# Mutations in a minibinder for an IS200-like transposase domain

The target is a bacterial transposase IS200-like domain-containing protein.

Target sequence: MIDRIYCHIVWTTRRREALIDASLARFLCGFFRGIASQEAARILEIGMVRTHVHVLARIRPTTNVSRLLQRLKGGSAAIAGKEHRAAAGVPLKWAKGYSIHSVGVRNVAAARAYLRDQPMHHPDQVITGWEGDSPEYEAGGADEWRSEGRRRI

Starting design: MSSRREVKSPAGKRLRRQIKAVLKRFGDYELIMYVDDDPEKLLDELPDDPRRVVVIISDDPDNPSASVRMVDGLDPDLAQEIFELGFPYVR

All structures and binding effects here are computed, not measured. The starting design, a 91-residue minibinder, pairs its third strand with the target's strand at Tyr98 and Ile100. Its second helix lies against target Ile5, Ile59 and Val65, and a loop reaches target Val10 and Tyr114. Each design is made from and compared with the reference, the best design so far.

## Aspartate 72 to alanine, phenylalanine 83 to asparagine

If aspartate 72 were changed to alanine and phenylalanine 83 to asparagine, predicted binding would be severely compromised. In the reference, binder Asp72 forms a salt bridge with target Lys73, and binder Phe83 rests on a hydrophobic patch of target Ile5, Cys7, Ile59, Val65 and Ile100. No reliable pose emerges, and the mutations' effects cannot be separated.

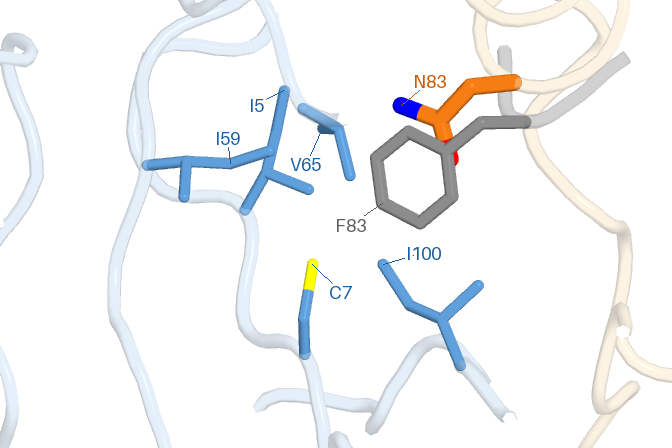
Phenylalanine 83 (gray) to asparagine (orange), overlaid on the earlier pose, with target Ile5, Cys7, Ile59, Val65 and Ile100 (blue). Each close-up shows one of several predicted models, with close polar atoms joined by dashes; the text counts only contacts that most of the models share.

## Aspartate 72 to leucine

Relative to the reference, aspartate 72 to leucine is predicted to bind worse. The loop aspartate pairs with target Lys73, contacts Lys96 and hydrogen-bonds to the Gly97 backbone. Leucine's placement is uncertain, but its uncharged side chain cannot supply either polar interaction.

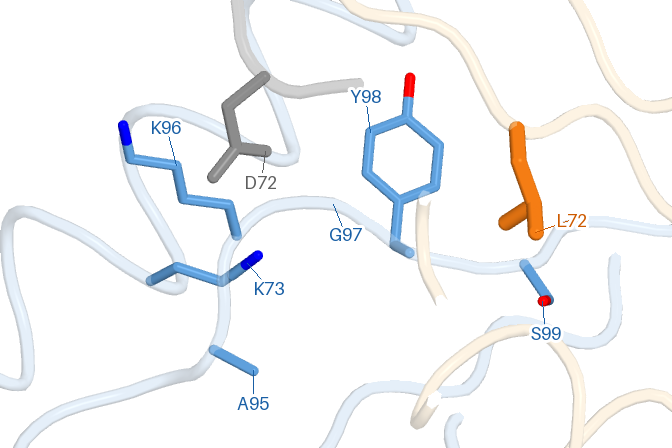
Aspartate 72 to leucine, overlaid on the earlier pose, near target Lys73, Lys96 and Gly97.

## Glutamine 80 to methionine, arginine 91 to leucine

Glutamine 80 to methionine with arginine 91 to leucine has a predicted consequence for complex formation: a loss. Binder Gln80, on the second helix, hydrogen-bonds to the target Thr63 backbone, while binder Arg91 only grazes target Arg106. The new pose is unresolved; loss of the glutamine's bond is a plausible but unisolated cause.

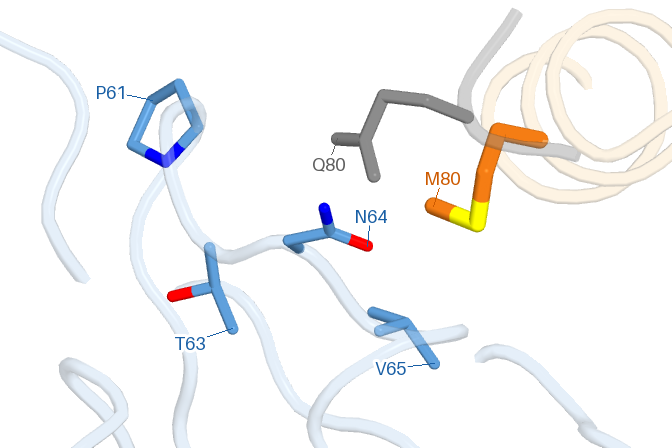
Glutamine 80 to methionine beside target Thr63, Asn64 and Val65.

## Serine 67 to leucine

Modeling suggests that, upon mutating serine 67 to leucine, the binder loses affinity. This third-strand serine lies against target His101 and hydrogen-bonds to it. Leucine gives no dependable pose, perhaps because it is bulkier and lacks the hydroxyl.

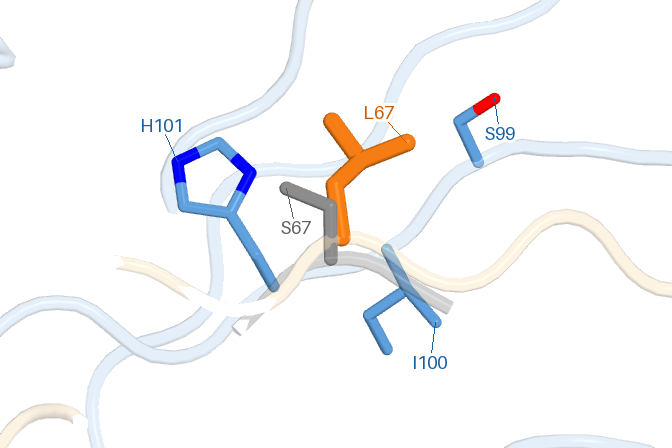
Serine 67 to leucine beside target His101.

## Proline 76 to tyrosine

As a variant of the reference, proline 76 to tyrosine is predicted to be a weaker binder. The second-helix proline only brushes target Asn64 and Ser66, and the variant cannot be placed reliably, so contacts leave the result unexplained.

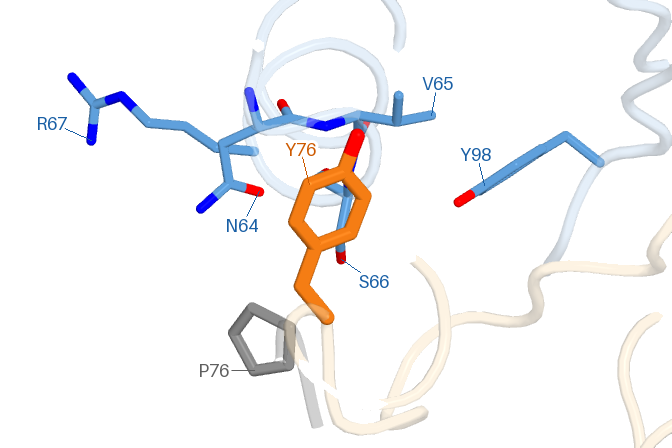
Proline 76 to tyrosine, overlaid on the earlier pose, near target Asn64 and Ser66.

## Aspartate 72 to serine

If aspartate 72 became serine, binding would be expected to suffer. The pose is again uncertain. Serine is polar but, like alanine and leucine, cannot form the salt bridge to target Lys73, suggesting that the charge matters.

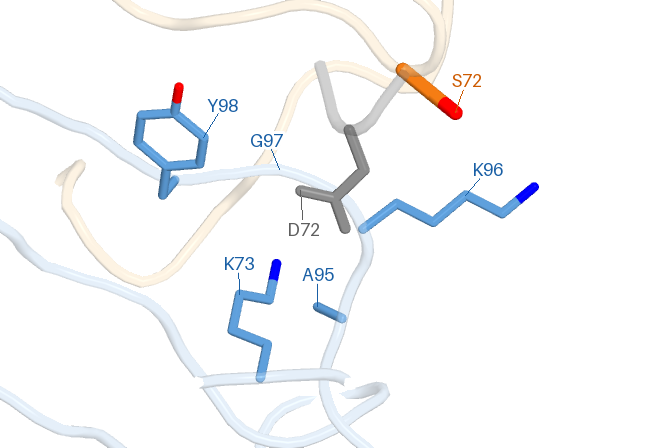
Aspartate 72 to serine, overlaid on the earlier pose, near target Lys73 and Lys96.

## Phenylalanine 83 to alanine

Relative to the reference, phenylalanine 83 to alanine is expected to bind worse. No convincing pose results. A methyl group is presumably too small to cover the hydrophobic patch where the ring sits.

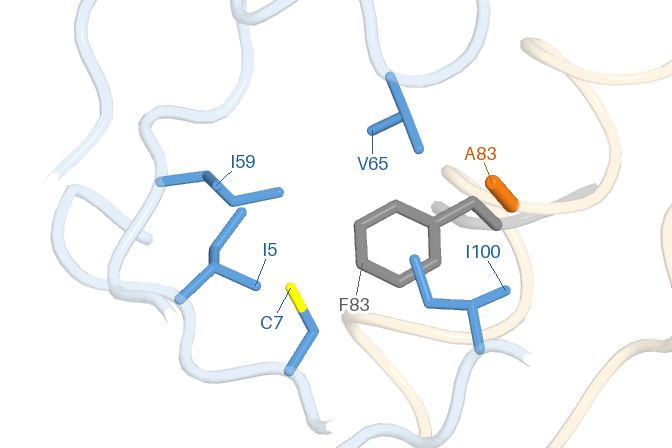
Phenylalanine 83 to alanine with target Ile5, Cys7, Ile59, Val65 and Ile100.

## Leucine 42 to phenylalanine

For leucine 42 to phenylalanine, the computed consequence is a gain in binding. The loop leucine scarcely reaches target Ser99, whereas the ring contacts Val10, His54 and Ser99, probably filling unused space. This comes despite binder Glu40 losing its hydrogen bond to target His54, and binder Phe83 leaving target Cys7 and Ile59. The design becomes the reference.

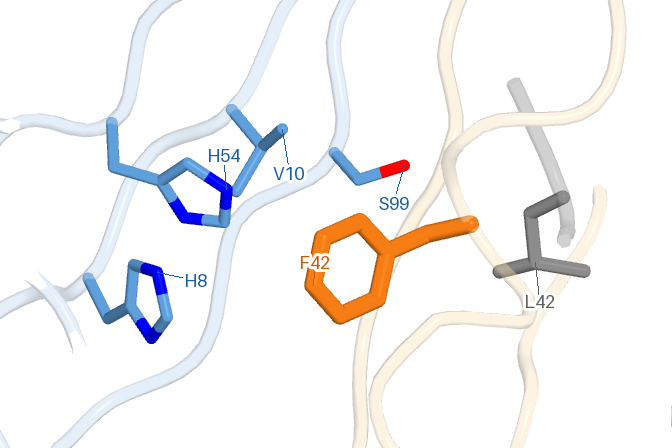
Leucine 42 to phenylalanine with target Val10, His54 and Ser99.

## Alanine 79 to asparagine

Modeling suggests that changing alanine 79 to asparagine lowers affinity. The second-helix alanine hardly meets target Ser66; asparagine hydrogen-bonds to it, and binder Phe83 regains its lost contacts. However, binder Leu43 and Leu46 leave target Val10 and Tyr98, respectively, which may outweigh those gains.

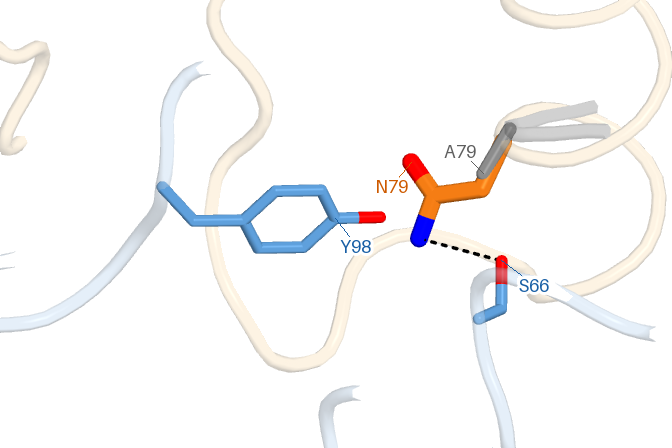
Alanine 79 to asparagine with target Ser66 and Tyr98.

## Glutamine 80 to leucine

As a variant of the reference, glutamine 80 to leucine is predicted to be a much weaker binder. The glutamine now hydrogen-bonds to the backbone of target Thr63 and Val65. Leucine, like methionine, lacks the amide and yields no trustworthy pose, implicating those bonds.

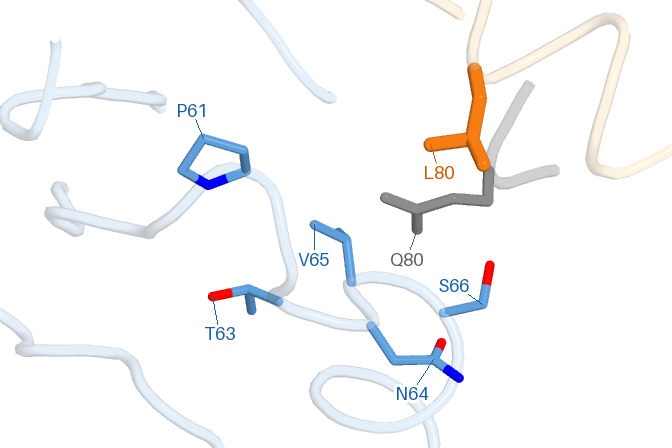
Glutamine 80 to leucine beside target Thr63 and Val65.

## Phenylalanine 42 to glutamate

If phenylalanine 42 became glutamate, predicted binding would be severely compromised. The complex is poorly defined. A carboxylate likely suits the surface around target Val10, His54 and Ser99 less well than the nonpolar ring.

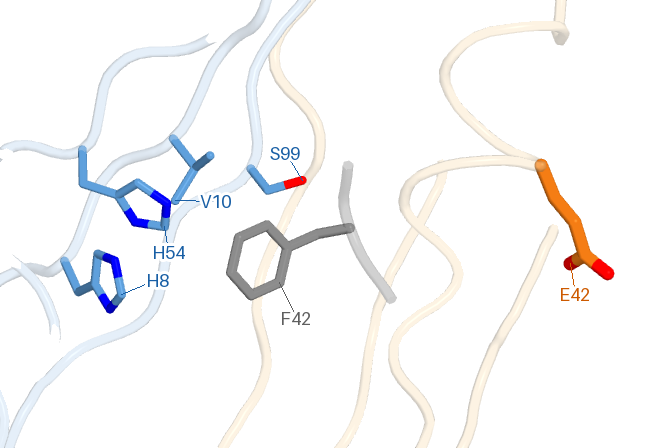
Phenylalanine 42 to glutamate, overlaid on the earlier pose, near target Val10, His54 and Ser99.

## Phenylalanine 87 to isoleucine

Relative to the reference, phenylalanine 87 to isoleucine is predicted to bind far better. The second-helix ring contacts target Ile5, Cys7 and Ile59, and its backbone hydrogen-bonds to Ser102; isoleucine keeps only Ile5. Binder Phe83 reclaims target Cys7 and Ile59, suggesting that the rings were competing for space. Binder Pro76 gains a backbone hydrogen bond to target Asn64, while binder Asn63 loses its bond to target Asn107. This design is the new reference.

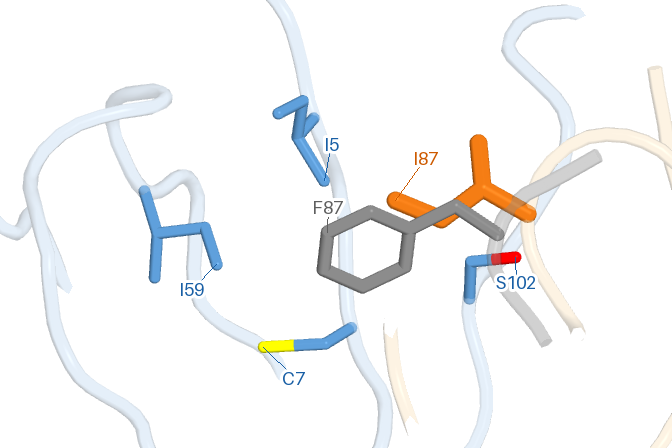
Phenylalanine 87 to isoleucine with target Ile5, Cys7, Ile59 and Ser102.

## Glutamate 40 to arginine, valine 90 to alanine

Glutamate 40 to arginine with valine 90 to alanine has a large predicted consequence: a loss of binding. The loop glutamate hydrogen-bonds to target Tyr114 and His122, whereas arginine merely rests against Tyr114. Alanine, like valine, touches target Ser102. Binder Pro76 also loses its backbone bond. The charge reversal is the likelier cause, though it is not tested alone.

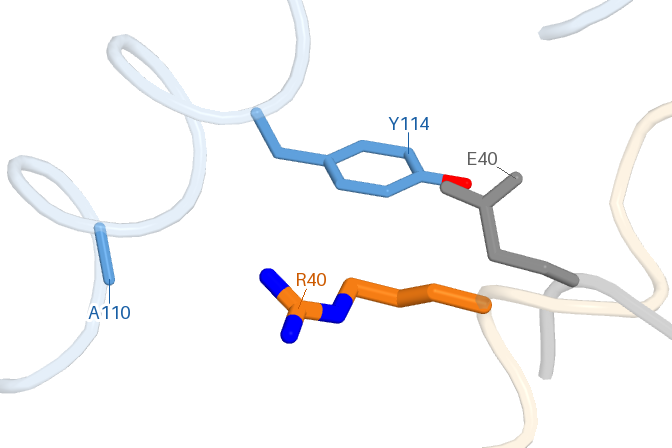
Glutamate 40 to arginine near target Ala110 and Tyr114, with the old binder overlaid on the new pose.

## Asparagine 63 to tyrosine, phenylalanine 83 to tyrosine

Modeling suggests that, upon mutating asparagine 63 and phenylalanine 83 to tyrosine, the binder loses much affinity. Loop position 63 stays peripheral, moving from target Asn107 toward His8, Val103 and Ala111. Binder Tyr83 keeps most of the patch and gains a backbone bond to target Ser102 but leaves Cys7, and binder Pro76's bond disappears. The hydroxyl may suit this nonpolar site poorly, although either mutation could be responsible.

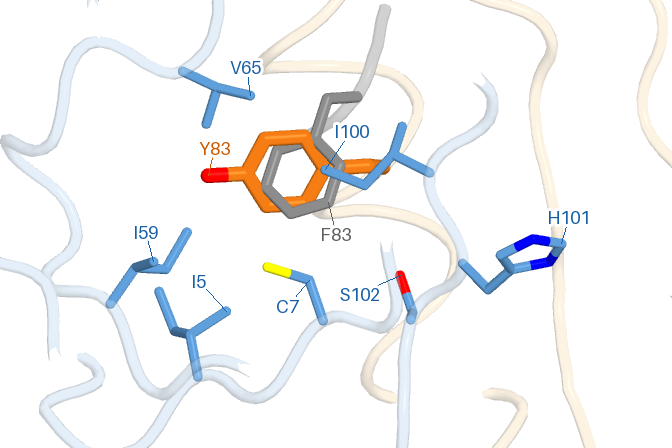
Phenylalanine 83 to tyrosine with target Ile5, Cys7, Ile59, Val65, Ile100 and Ser102.

## Arginine 69 to glutamate, valine 90 to serine

As a variant of the reference, arginine 69 to glutamate with valine 90 to serine is predicted to be a stronger binder. Third-strand position 69 contacts target Ser99 with either residue. On the second helix, serine keeps valine's contact with target Ser102 and adds hydrogen bonds to its side chain and backbone. Binder Pro39 gains a backbone bond to target Tyr114. The new bonds may help, but neither mutation is isolated. Both are carried forward.

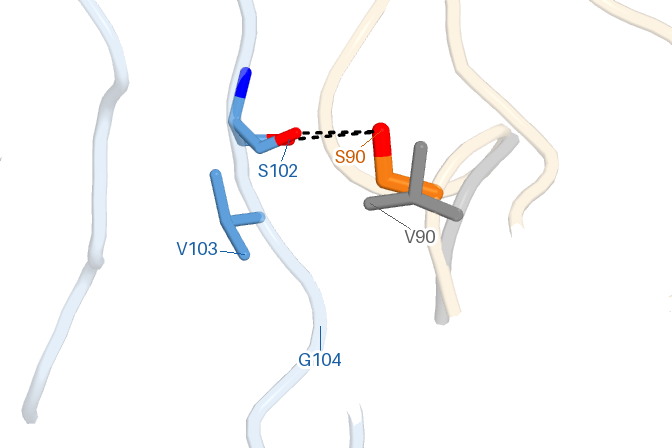
Valine 90 to serine beside target Ser102, Val103 and Gly104.

## Proline 39 to asparagine

If proline 39 became asparagine, binding would be expected to weaken. Ordinary contact replaces the backbone hydrogen bond to target Tyr114, and binder Ser67 loses its bond to target His101. Other contacts shift both ways, so proline's rigidity may help position this loop.

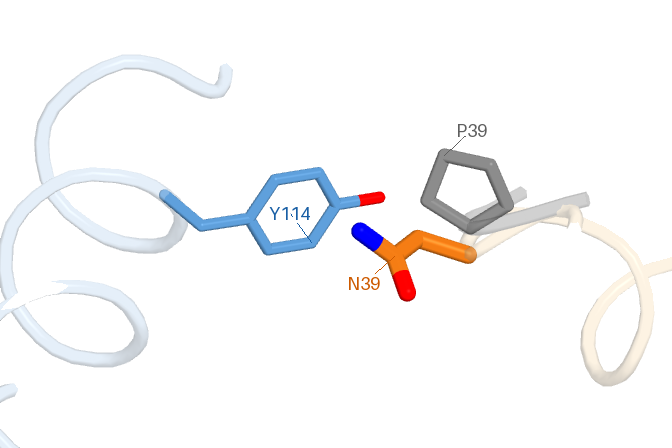
Proline 39 to asparagine beside target Tyr114.

## Arginine 52 to glutamate

Relative to the reference, arginine 52 to glutamate is predicted to bind about the same. Neither residue at this second-strand position contacts the target consistently, which may explain the tolerance. The reference stands.

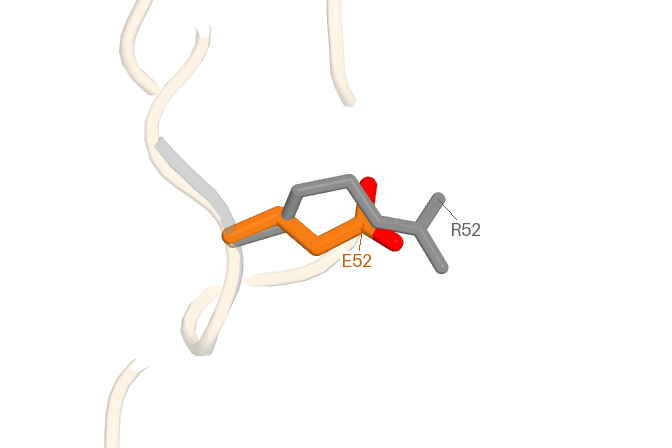
Arginine 52 to glutamate, with no target residue close enough to show.

## Valine 71 to serine

For valine 71 to serine, the computed consequence is essentially no difference in binding. Both residues at this third-strand position only skim target Lys96, Gly97 and Tyr98, so the side chain probably contributes little. The mutation is not kept.

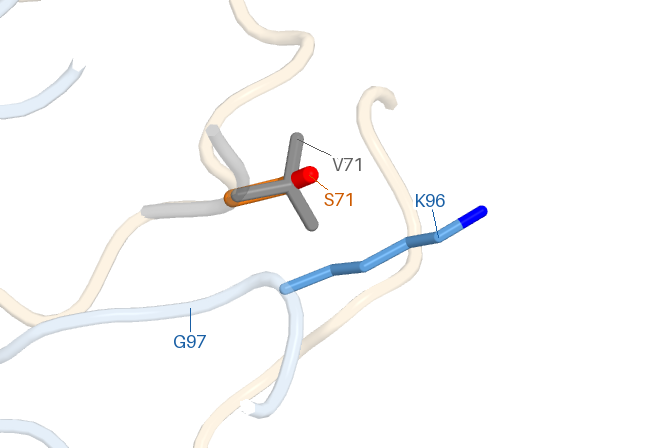
Valine 71 to serine near target Lys96 and Gly97.

## What the predictions favor

The best design combines leucine 42 to phenylalanine, arginine 69 to glutamate, phenylalanine 87 to isoleucine and valine 90 to serine. It is predicted to bind far better than the start, with a confidently modeled interface.

Final design: MSSRREVKSPAGKRLRRQIKAVLKRFGDYELIMYVDDDPEKFLDELPDDPRRVVVIISDDPDNPSASVEMVDGLDPDLAQEIFELGIPYSR

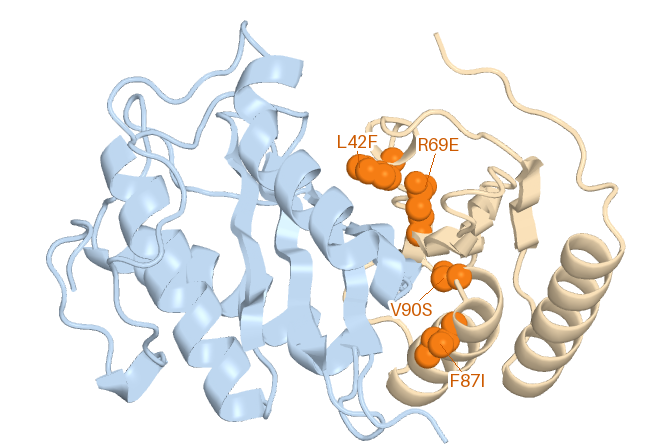
The final complex, with the target pale blue, the binder pale orange and mutated side chains as orange spheres.

The predictions favor strand pairing with target Tyr98 and Ile100, flanked by hydrophobic anchors: binder Phe42 near target Val10, and binder Phe83 on the Ile59, Val65 and Ile100 patch, with the smaller Ile87 alongside. They favor matched polar groups around these anchors: binder Asp72 for target Lys73, Gln80's amide for the Thr63 and Val65 backbone, and Ser67's hydroxyl for His101. Binder prolines 39 and 76 are best retained. Evidence for binder Glu40, Glu69 and Ser90 comes only from paired mutations. The models disfavor shrinking position 83, placing an acid at 42, crowding a second ring into 87, and replacing those matched polar groups with hydrophobic side chains.